Side-chain substitutions in a nanobody against a YdhG-like protein

The target is a YdhG-like domain-containing protein from Bacteroidota: MTSDKDIITFLSSYSEKVTADALLLRKLLFAHLPDIQEQIDLPAKMIGYCYGQKYAELICMLIPSKKGLKLSFNRGSSLPDPDKLLQGTGKISRYVEIEGENEINSPQLKRLLAAALEAYRALK

The starting nanobody, numbered sequentially rather than by an antibody scheme, is: QLQLVESGGGLVQAGGSLRLSCTASGSTFGMGWFRQGPGKEREFVAYIRSADGSTYYADSVKGRFTISRDNAKNTLYLQMNSLKSEDTAVYYCAARSLEEIFELVWGKGTRVTVSS

This is the structural model for those sequences.
């Protein structure tokens, strides 16, 4: 079980802006993904948001860097994305570049999260 | 069960180069290299993220080592240049299976010895 202290420690090597955006995004994820589990992946320097330990049960990953913040969807190529938020050229994964508070609080990002949750539930 | 097989280790003079390989028996979520030197604990060397393909390295190897992956061959590489005696270690491939994405699966290791 990942604690708030563990998250703060993980984020401590990133800028104040990246940290603030990551914490705000974290709140959004918990608000819109009921009962989601949070797990830090130290070797990959990411935070996973999942309903279980299998790849199919991973909803998204929060990826901080010195320059910014990404929210990655491991099955993003198959998600409905009418607002065109998803970027990347991977085989199945896509990501959103998080620029700040306005995008985090946007209805567009909330719709994408809902789509990811619905896609996961449809596989069950 | 995911299996990892390393190869490419050996004896090399300081300043030289080696390329390590690791072949995975199936799909992986992410892969990396760790090492354990004589009398030391296993330490991180390099990782490649499945989420966006980005890489990162331990400070001690930055600029000298390059991690890469050939997805068609399910093979991870570590190109090691400008080797130092401190790089002498058993090098382990590590990966995440699609069944337990937060647990590392380990290879048996390949020995690298850097002589002065």
């Amino acid at each position: 079980m990942t604690s708030d202290k563990d998250i703060i420690t993980f984020l401590s090597s990133y800028s104040e802006k990246v940290t603030a955006d990551a914490l705000l995004l974290r709140k959004l994820l918990f608000a819109h993904l009921p009962d989601i589990q949070e797990q830090i992946d130290l070797p990959a320097k990411m935070i996973g948001y999942c309903y279980g330990q299998k790849y199919a049960e991973l909803i998204c990953m929060l990826i901080p860097s010195k320059k910014g913040l990404k929210l990655s969807f491991n099955r993003g190529s198959s998600l409905p994305d009418p607002d065109k938020l998803l970027q990347g050229t991977g085989k199945i994964s896509r990501y959103v570049e998080i620029e700040g508070e306005n995008e985090i609080n946007s209805p567009q990002l909330k719709r994408l999260l809902a789509a990811a949750l619905e896609a996961y539930r449809a596989l069950k | 069960q995911l299996q990892l097989v390393e190869s490419g280790g050996g004896l090399v003079q300081a300043g030289g180069s080696l390329r390590l390989s690791c072949t995975a028996s199936g799909s992986t979520f992410g892969m990396g290299w760790f090492r354990q030197g004589p009398g030391k604990e296993r330490e991180f060397v390099a990782y490649i993220r499945s989420a966006d393909g980005s890489t990162y390295y331990a400070d001690s190897v930055k600029g000298r080592f390059t991690i890469s992956r050939d997805n068609a061959k399910n093979t991870l590489y570590l190109q090691m240049n400008s080797l130092k005696s401190e790089d002498t270690a058993v090098y382990y491939c590590a990966a995440r299976s699609l069944e337990e994405i937060f647990e590392l699966v380990w290879g048996k290791g390949t020995r690298v010895t850097v002589s002065s």

Every structure and every effect on binding reported here comes from computation, not from experiment.

In the first round, the Y47R substitution greatly decreases the binder's predicted affinity for the target. Binder Tyr47 rests against target Ala44, whereas the arginine variant cannot be placed reliably. A flexible, charged side chain is probably a poor replacement for a ring covering this small, nonpolar helical residue.

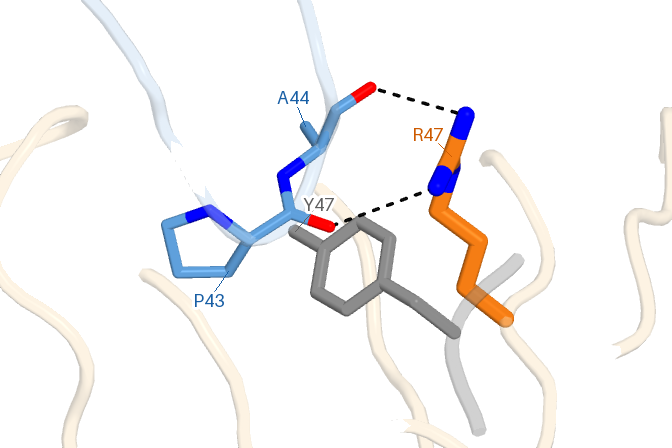
Y47R is shown with the old side chain in gray, the new one in orange, and target Pro43 and Ala44 in blue. Only one of the repeated predictions is pictured each time, with dashes for its possible hydrogen bonds; the text goes by what most predictions agree on, which may be fewer bonds.

The I101L variant is predicted to bind far worse than the incumbent, which is still the starting design. Binder Ile101 forms a backbone hydrogen bond with target Gln53 and nestles among Gln53, Lys54, Tyr55 and Leu58. Leucine yields no dependable complex despite being similarly hydrophobic, which suggests that shape matters here.

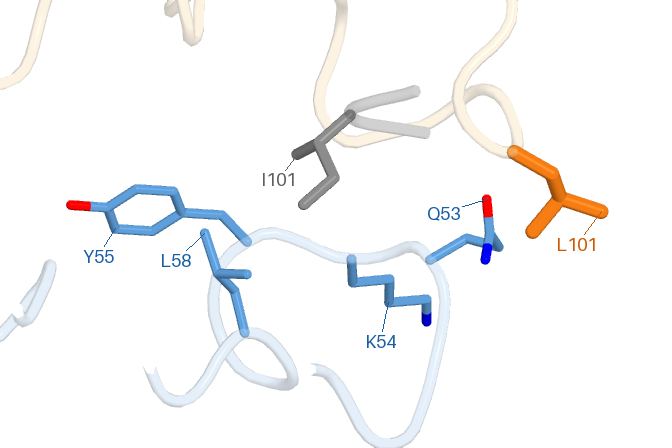
I101L is overlaid on the incumbent's pose beside target Gln53, Lys54, Tyr55 and Leu58.

Taken alone, E99Y is expected to bind less tightly than the incumbent. Binder Glu99 forms a salt bridge with target Lys54 that neutral tyrosine cannot reproduce, and the variant's placement is uncertain. Either the lost charge or the added bulk could be responsible.

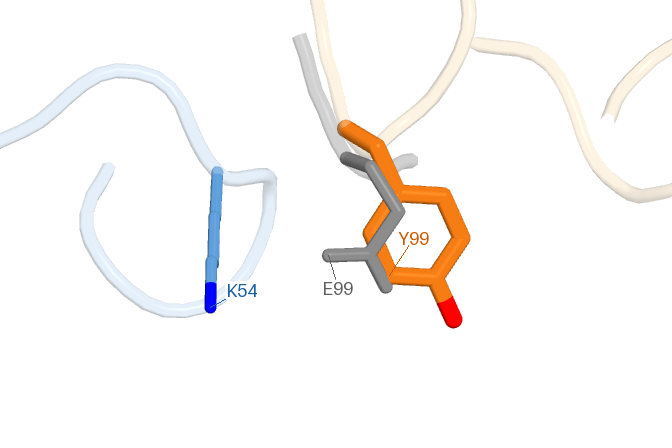
E99Y is overlaid on the incumbent's pose next to target Lys54.

Swapped into the incumbent, I101V severely impairs predicted binding, and no trustworthy arrangement emerges. Valine keeps the branching of isoleucine but is a carbon shorter, so it may underfill the space by target Tyr55 and Leu58. With the leucine result, this implies that both length and branching count.

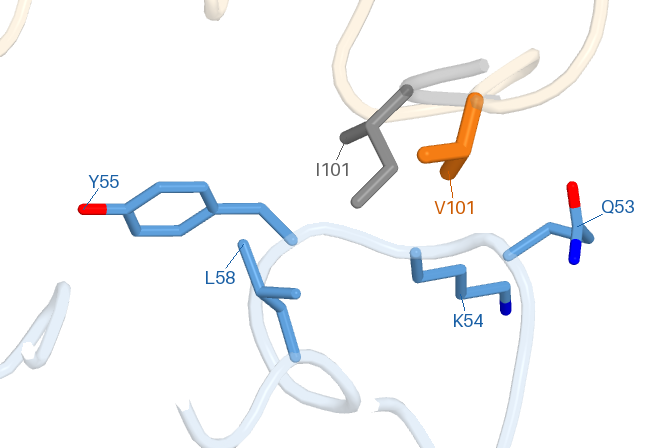
I101V is superimposed on the incumbent's pose among target Gln53, Lys54, Tyr55 and Leu58.

Within the binder, S50Y leaves predicted affinity essentially unchanged. Serine and tyrosine alike only graze target Ser93, so the larger side chain apparently finds little to engage. The substitution is not kept.

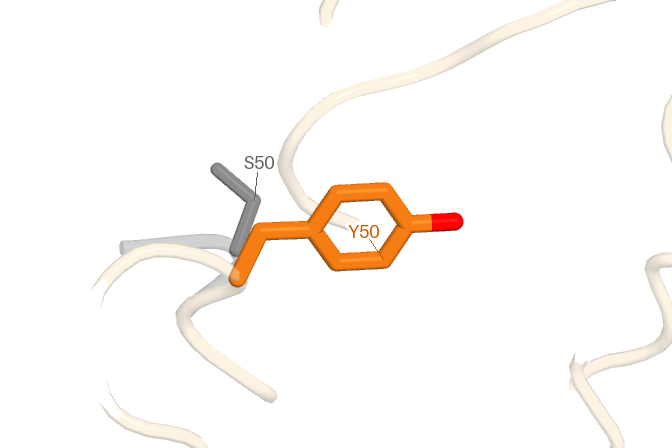
S50Y is shown with no target residue near enough to be drawn.

The A51I/D52T/I101L variant is predicted to bind much worse. In the incumbent, binder Ala51 touches target Met61 and hydrogen-bonds through its backbone to Ser93, while binder Asp52 pairs with target Lys70. The variant has no reliable pose. I101L was damaging by itself and could explain the loss, leaving the other substitutions unjudged.

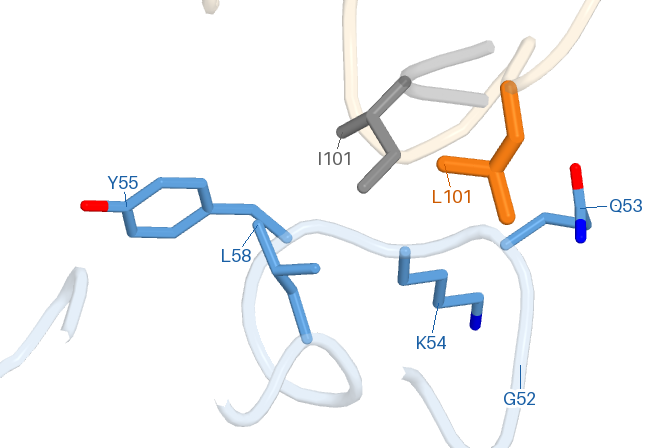
I101L, from the combined variant, is overlaid on the incumbent's pose near target Gln53, Lys54, Tyr55 and Leu58.

On its own, R49P is expected to bind far less tightly than the incumbent. Binder Arg49 lies against target Ala44 and hydrogen-bonds to its backbone, but the proline variant cannot be positioned with confidence. Proline offers no hydrogen-bond donor and may also distort the nanobody's backbone.

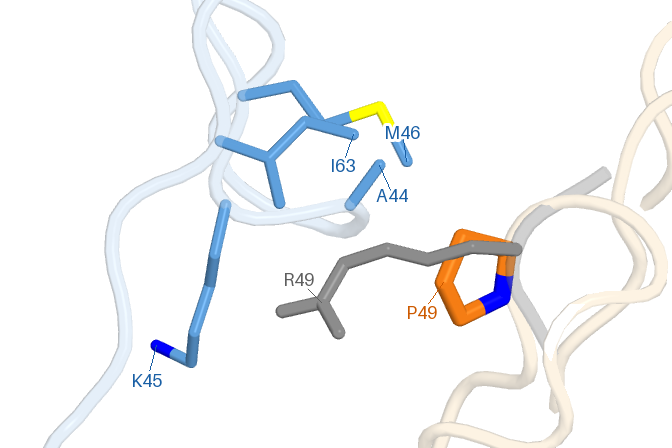
R49P is shown with target Ala44, Lys45, Met46 and Ile63.

Introduced together, D52Q/Y56E/F102Q sharply impairs modelled binding and leaves the complex undefined. The binder gives up the charge facing target Lys70, the ring against Lys45, and the ring covering Gln39, Asp41 and Cys50. Lost aromatic packing is a plausible cause, although no single substitution can be blamed.

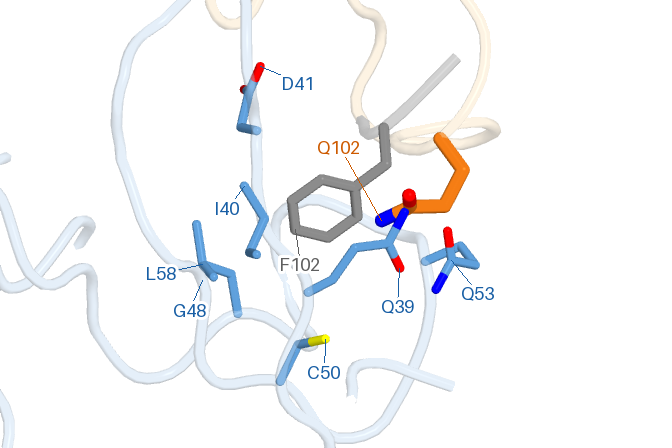
F102Q, from the combined variant, is overlaid on the incumbent's pose near target Gln39, Asp41, Gly48 and Cys50.

The A51Y substitution increases the binder's predicted affinity. Where alanine met target Met61 and Ser93, tyrosine extends across Ile63, Ser72, Ser93 and Tyr95. The salt bridge from binder Asp52 to target Lys70 disappears, but broader coverage of the target's strands seems to outweigh it. This variant becomes the incumbent.

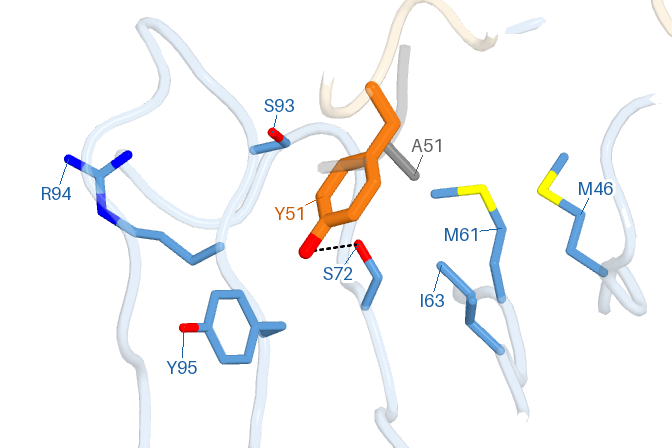
A51Y is shown with target Met46, Met61, Ile63, Ser72, Ser93 and Tyr95.

The Y47W/Y56L/L98Y variant is predicted to bind better than this incumbent. Each new side chain keeps its predecessor's target partners: Trp47 lies on Pro43 and Ala44, Leu56 on Ala44 and Lys45, and Tyr98 on Tyr55. Nearby, binder Tyr51 trades packing on target Ser93 for Met46, which binder Phe29 releases, and binder Arg96 settles against target Asp41. The round cannot apportion the gain, and all three substitutions are carried forward.

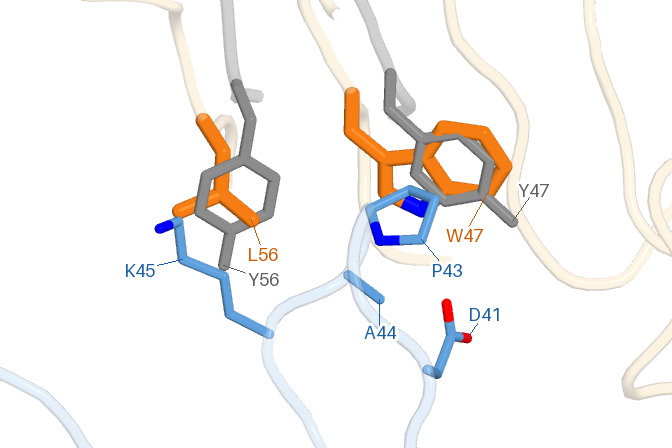
Y56L and Y47W are shown with target Asp41, Pro43, Ala44 and Lys45.

Taken alone, the reversion L56Y is expected to bind far less tightly than the incumbent. Tyrosine still reaches target Ala44 and Lys45, but binder Phe34 loses target Pro43, and binder Tyr51 loses target Met46. The smaller leucine, which stays, may let its neighbors seat more closely, at least when Trp47 is present.

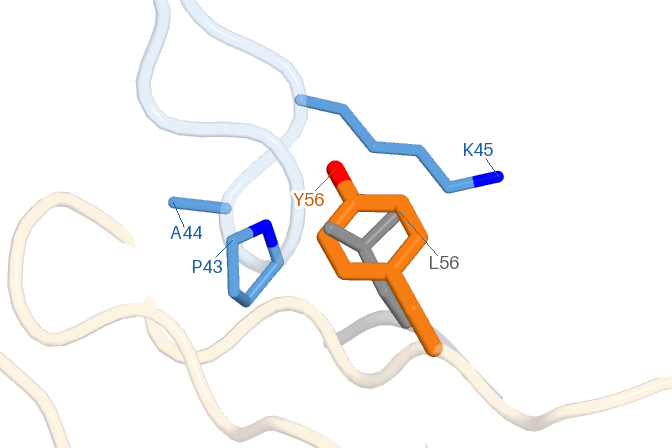
L56Y is shown beside target Pro43, Ala44 and Lys45.

Swapped into the incumbent, Y51F scarcely alters predicted binding. Phenylalanine remains against target Met46 and Ile63, although the backbone hydrogen bond to Ser93 is lost, as is the salt bridge between binder Glu99 and target Lys54. The ring appears to matter more than its hydroxyl. Tyr51 is retained.

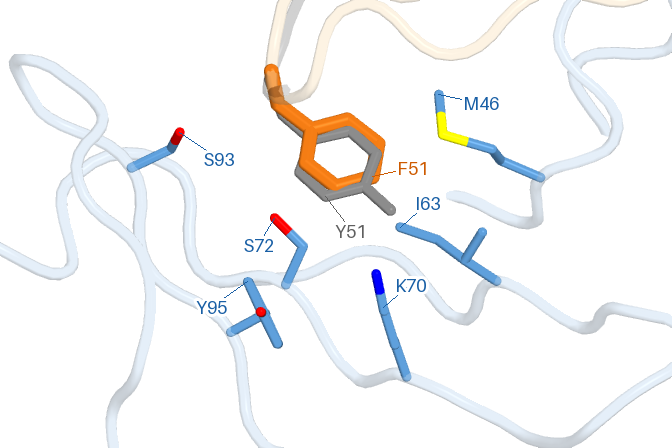
Y51F is shown with target Met46, Ile63, Ser72, Ser93 and Tyr95.

Within the binder, the reversion Y98L increases predicted affinity and gives a new incumbent. Both residues lean on target Tyr55 and share a backbone hydrogen bond with it, so the contacts do not explain the gain. The bridge from binder Glu99 to target Lys54 is lost here too, suggesting that it is dispensable and that its removal does not fully account for the E99Y result.

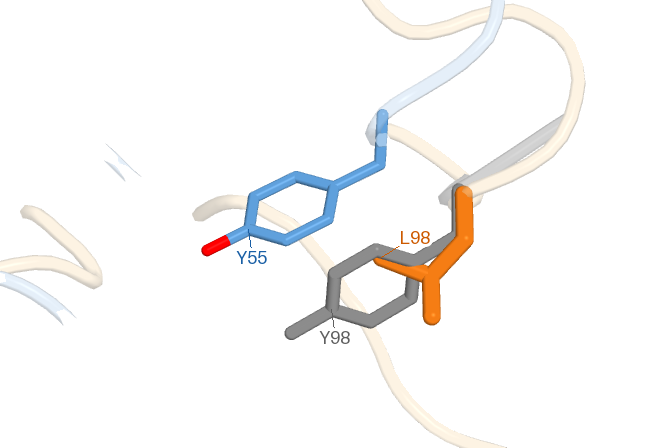
Y98L is shown against target Tyr55.

The Y51D variant is predicted to bind far worse. In the incumbent, Tyr51 spans target Met46, Ile63, Ser72 and Tyr95, whereas aspartate gives no credible placement. A short carboxylate would probably leave this largely nonpolar patch uncovered and be costly to remove from water.

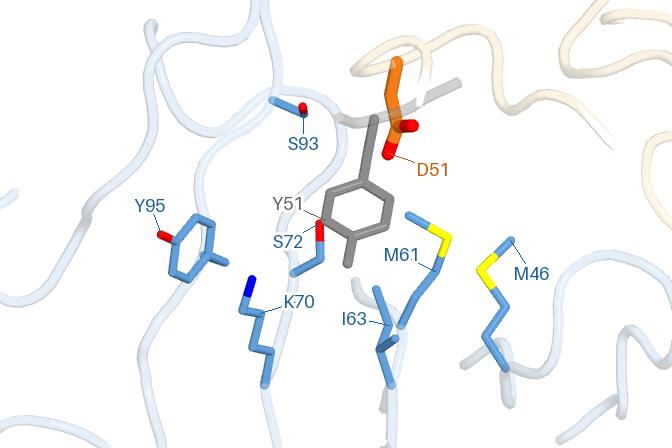
Y51D is shown among target Met46, Ile63, Ser72, Ser93 and Tyr95.

As a set, L56W/E99T/F102N is expected to bind much less tightly than the incumbent, and its pose is unresolved. Beforehand, binder Leu56 contacts target Ala44 and Lys45, binder Glu99 merely brushes target Gln53 and Lys54, and binder Phe102 covers target Gln39, Gly48 and Cys50. Crowding at position 56 and loss of the ring at 102 are plausible causes that this round cannot separate.

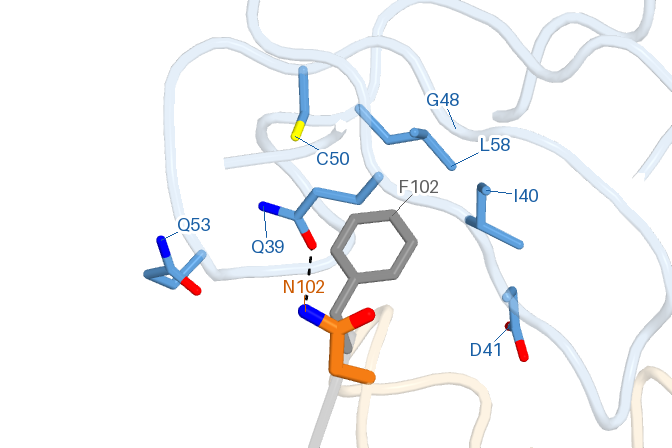
F102N, from the combined variant, is shown with target Gln39, Asp41, Gly48 and Cys50.

Placed in the incumbent, I101E severely impairs predicted binding. Glutamate only skims target Gln53, giving up the backbone hydrogen bond there and the packing on Lys54, Tyr55 and Leu58. The surrounding loop rearranges: binder Leu98 shifts its backbone bond from target Tyr55 to Ala56, while binder Arg96 and Phe102 come against target Tyr55. The site seems to tolerate a charge poorly.

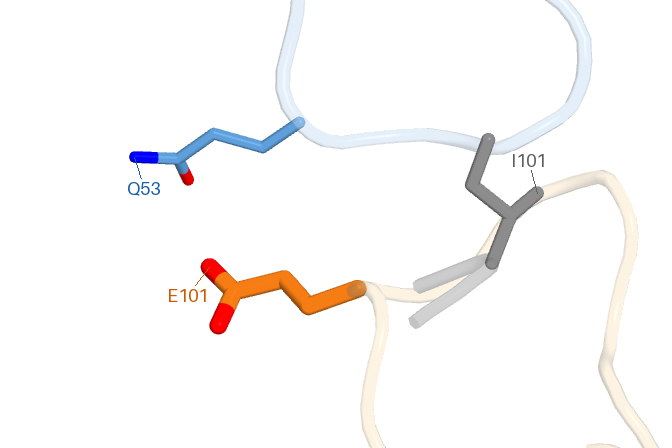
I101E is shown near target Gln53, with the incumbent overlaid on the variant's pose.

The E100T/I101N/F102Y combination greatly decreases predicted affinity, with no reliable complex to inspect. Binder Glu100 has only a glancing contact with target Gln53, whereas binder Ile101 and Phe102 are closely engaged. A polar asparagine at the sensitive position 101 is a likely cause, but its effect is not isolated.

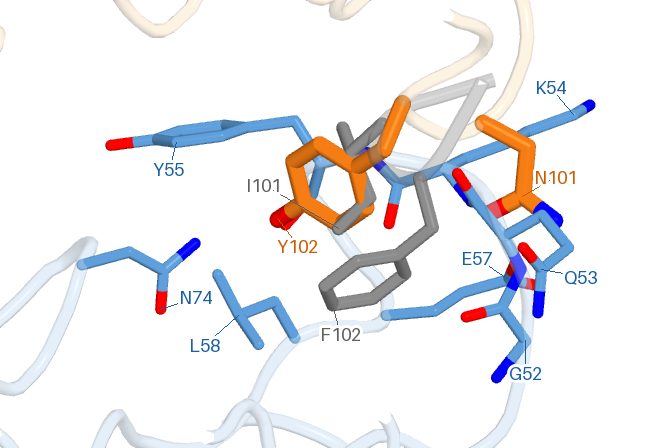
F102Y and I101N are overlaid on the incumbent's pose near target Gln53, Lys54, Tyr55 and Leu58.

The Y51F variant, now made with Leu98 present, is predicted to bind about as well as the incumbent. Phenylalanine keeps target Met46 and Ile63 and the backbone bond to Ser93, exchanging Ser72 and Tyr95 for Met61. The hydroxyl again looks optional, and the incumbent stands.

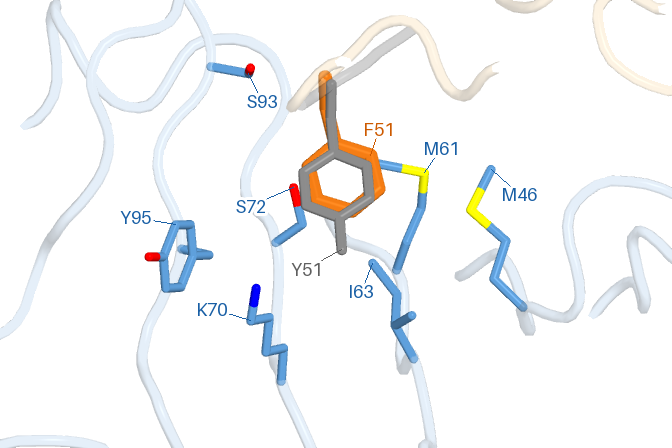
Y51F is shown with target Met46, Met61, Ile63, Ser72, Ser93 and Tyr95.

The best design overall carries Y47W/A51Y/Y56L and is predicted to bind far better than the starting nanobody: QLQLVESGGGLVQAGGSLRLSCTASGSTFGMGWFRQGPGKEREFVAWIRSYDGSTLYADSVKGRFTISRDNAKNTLYLQMNSLKSEDTAVYYCAARSLEEIFELVWGKGTRVTVSS

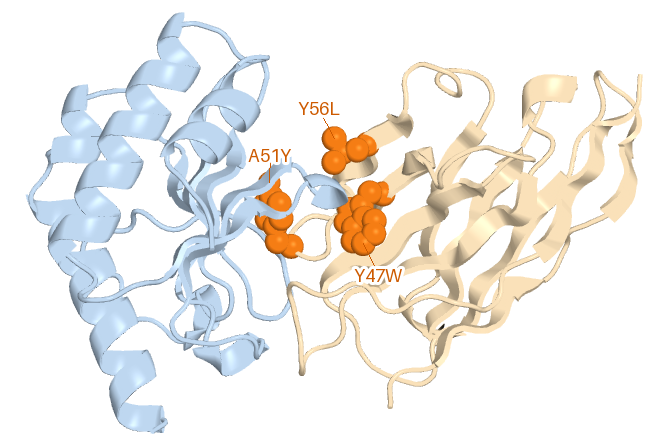
The final complex is shown with the target in pale blue, the binder in pale orange, and the Y47W/A51Y/Y56L side chains as orange spheres.

Against this target, the predictions favor an aromatic ring at binder position 51, either tyrosine or phenylalanine, over the strand residues Met46 and Ile63. Around target Pro43, Ala44 and Lys45, they favor binder Leu56 over tyrosine, alongside Arg49 with its hydrogen bond to the target backbone and an aromatic residue at 47, although tryptophan there was never tested alone. Along the target stretch from Gln53 to Leu58, they prefer isoleucine specifically at binder position 101 and leucine over tyrosine at 98, both anchored by backbone hydrogen bonds.

The best model also keeps binder Phe102 over target Gln39, Gly48 and Cys50, though it was varied only in combination. Other contacts were never varied: binder Arg96 pairs with target Asp41, binder Phe29 meets target Tyr55, Leu58 and Met61, and binder Phe34 and Phe44 meet target Pro43. Binder position 50 appears permissive and the salt bridges to target Lys54 and Lys70 expendable. The predictions disfavor charges in place of packing residues at binder positions 47, 51 and 101, proline at 49, tyrosine at 99, and even conservative replacements of Ile101.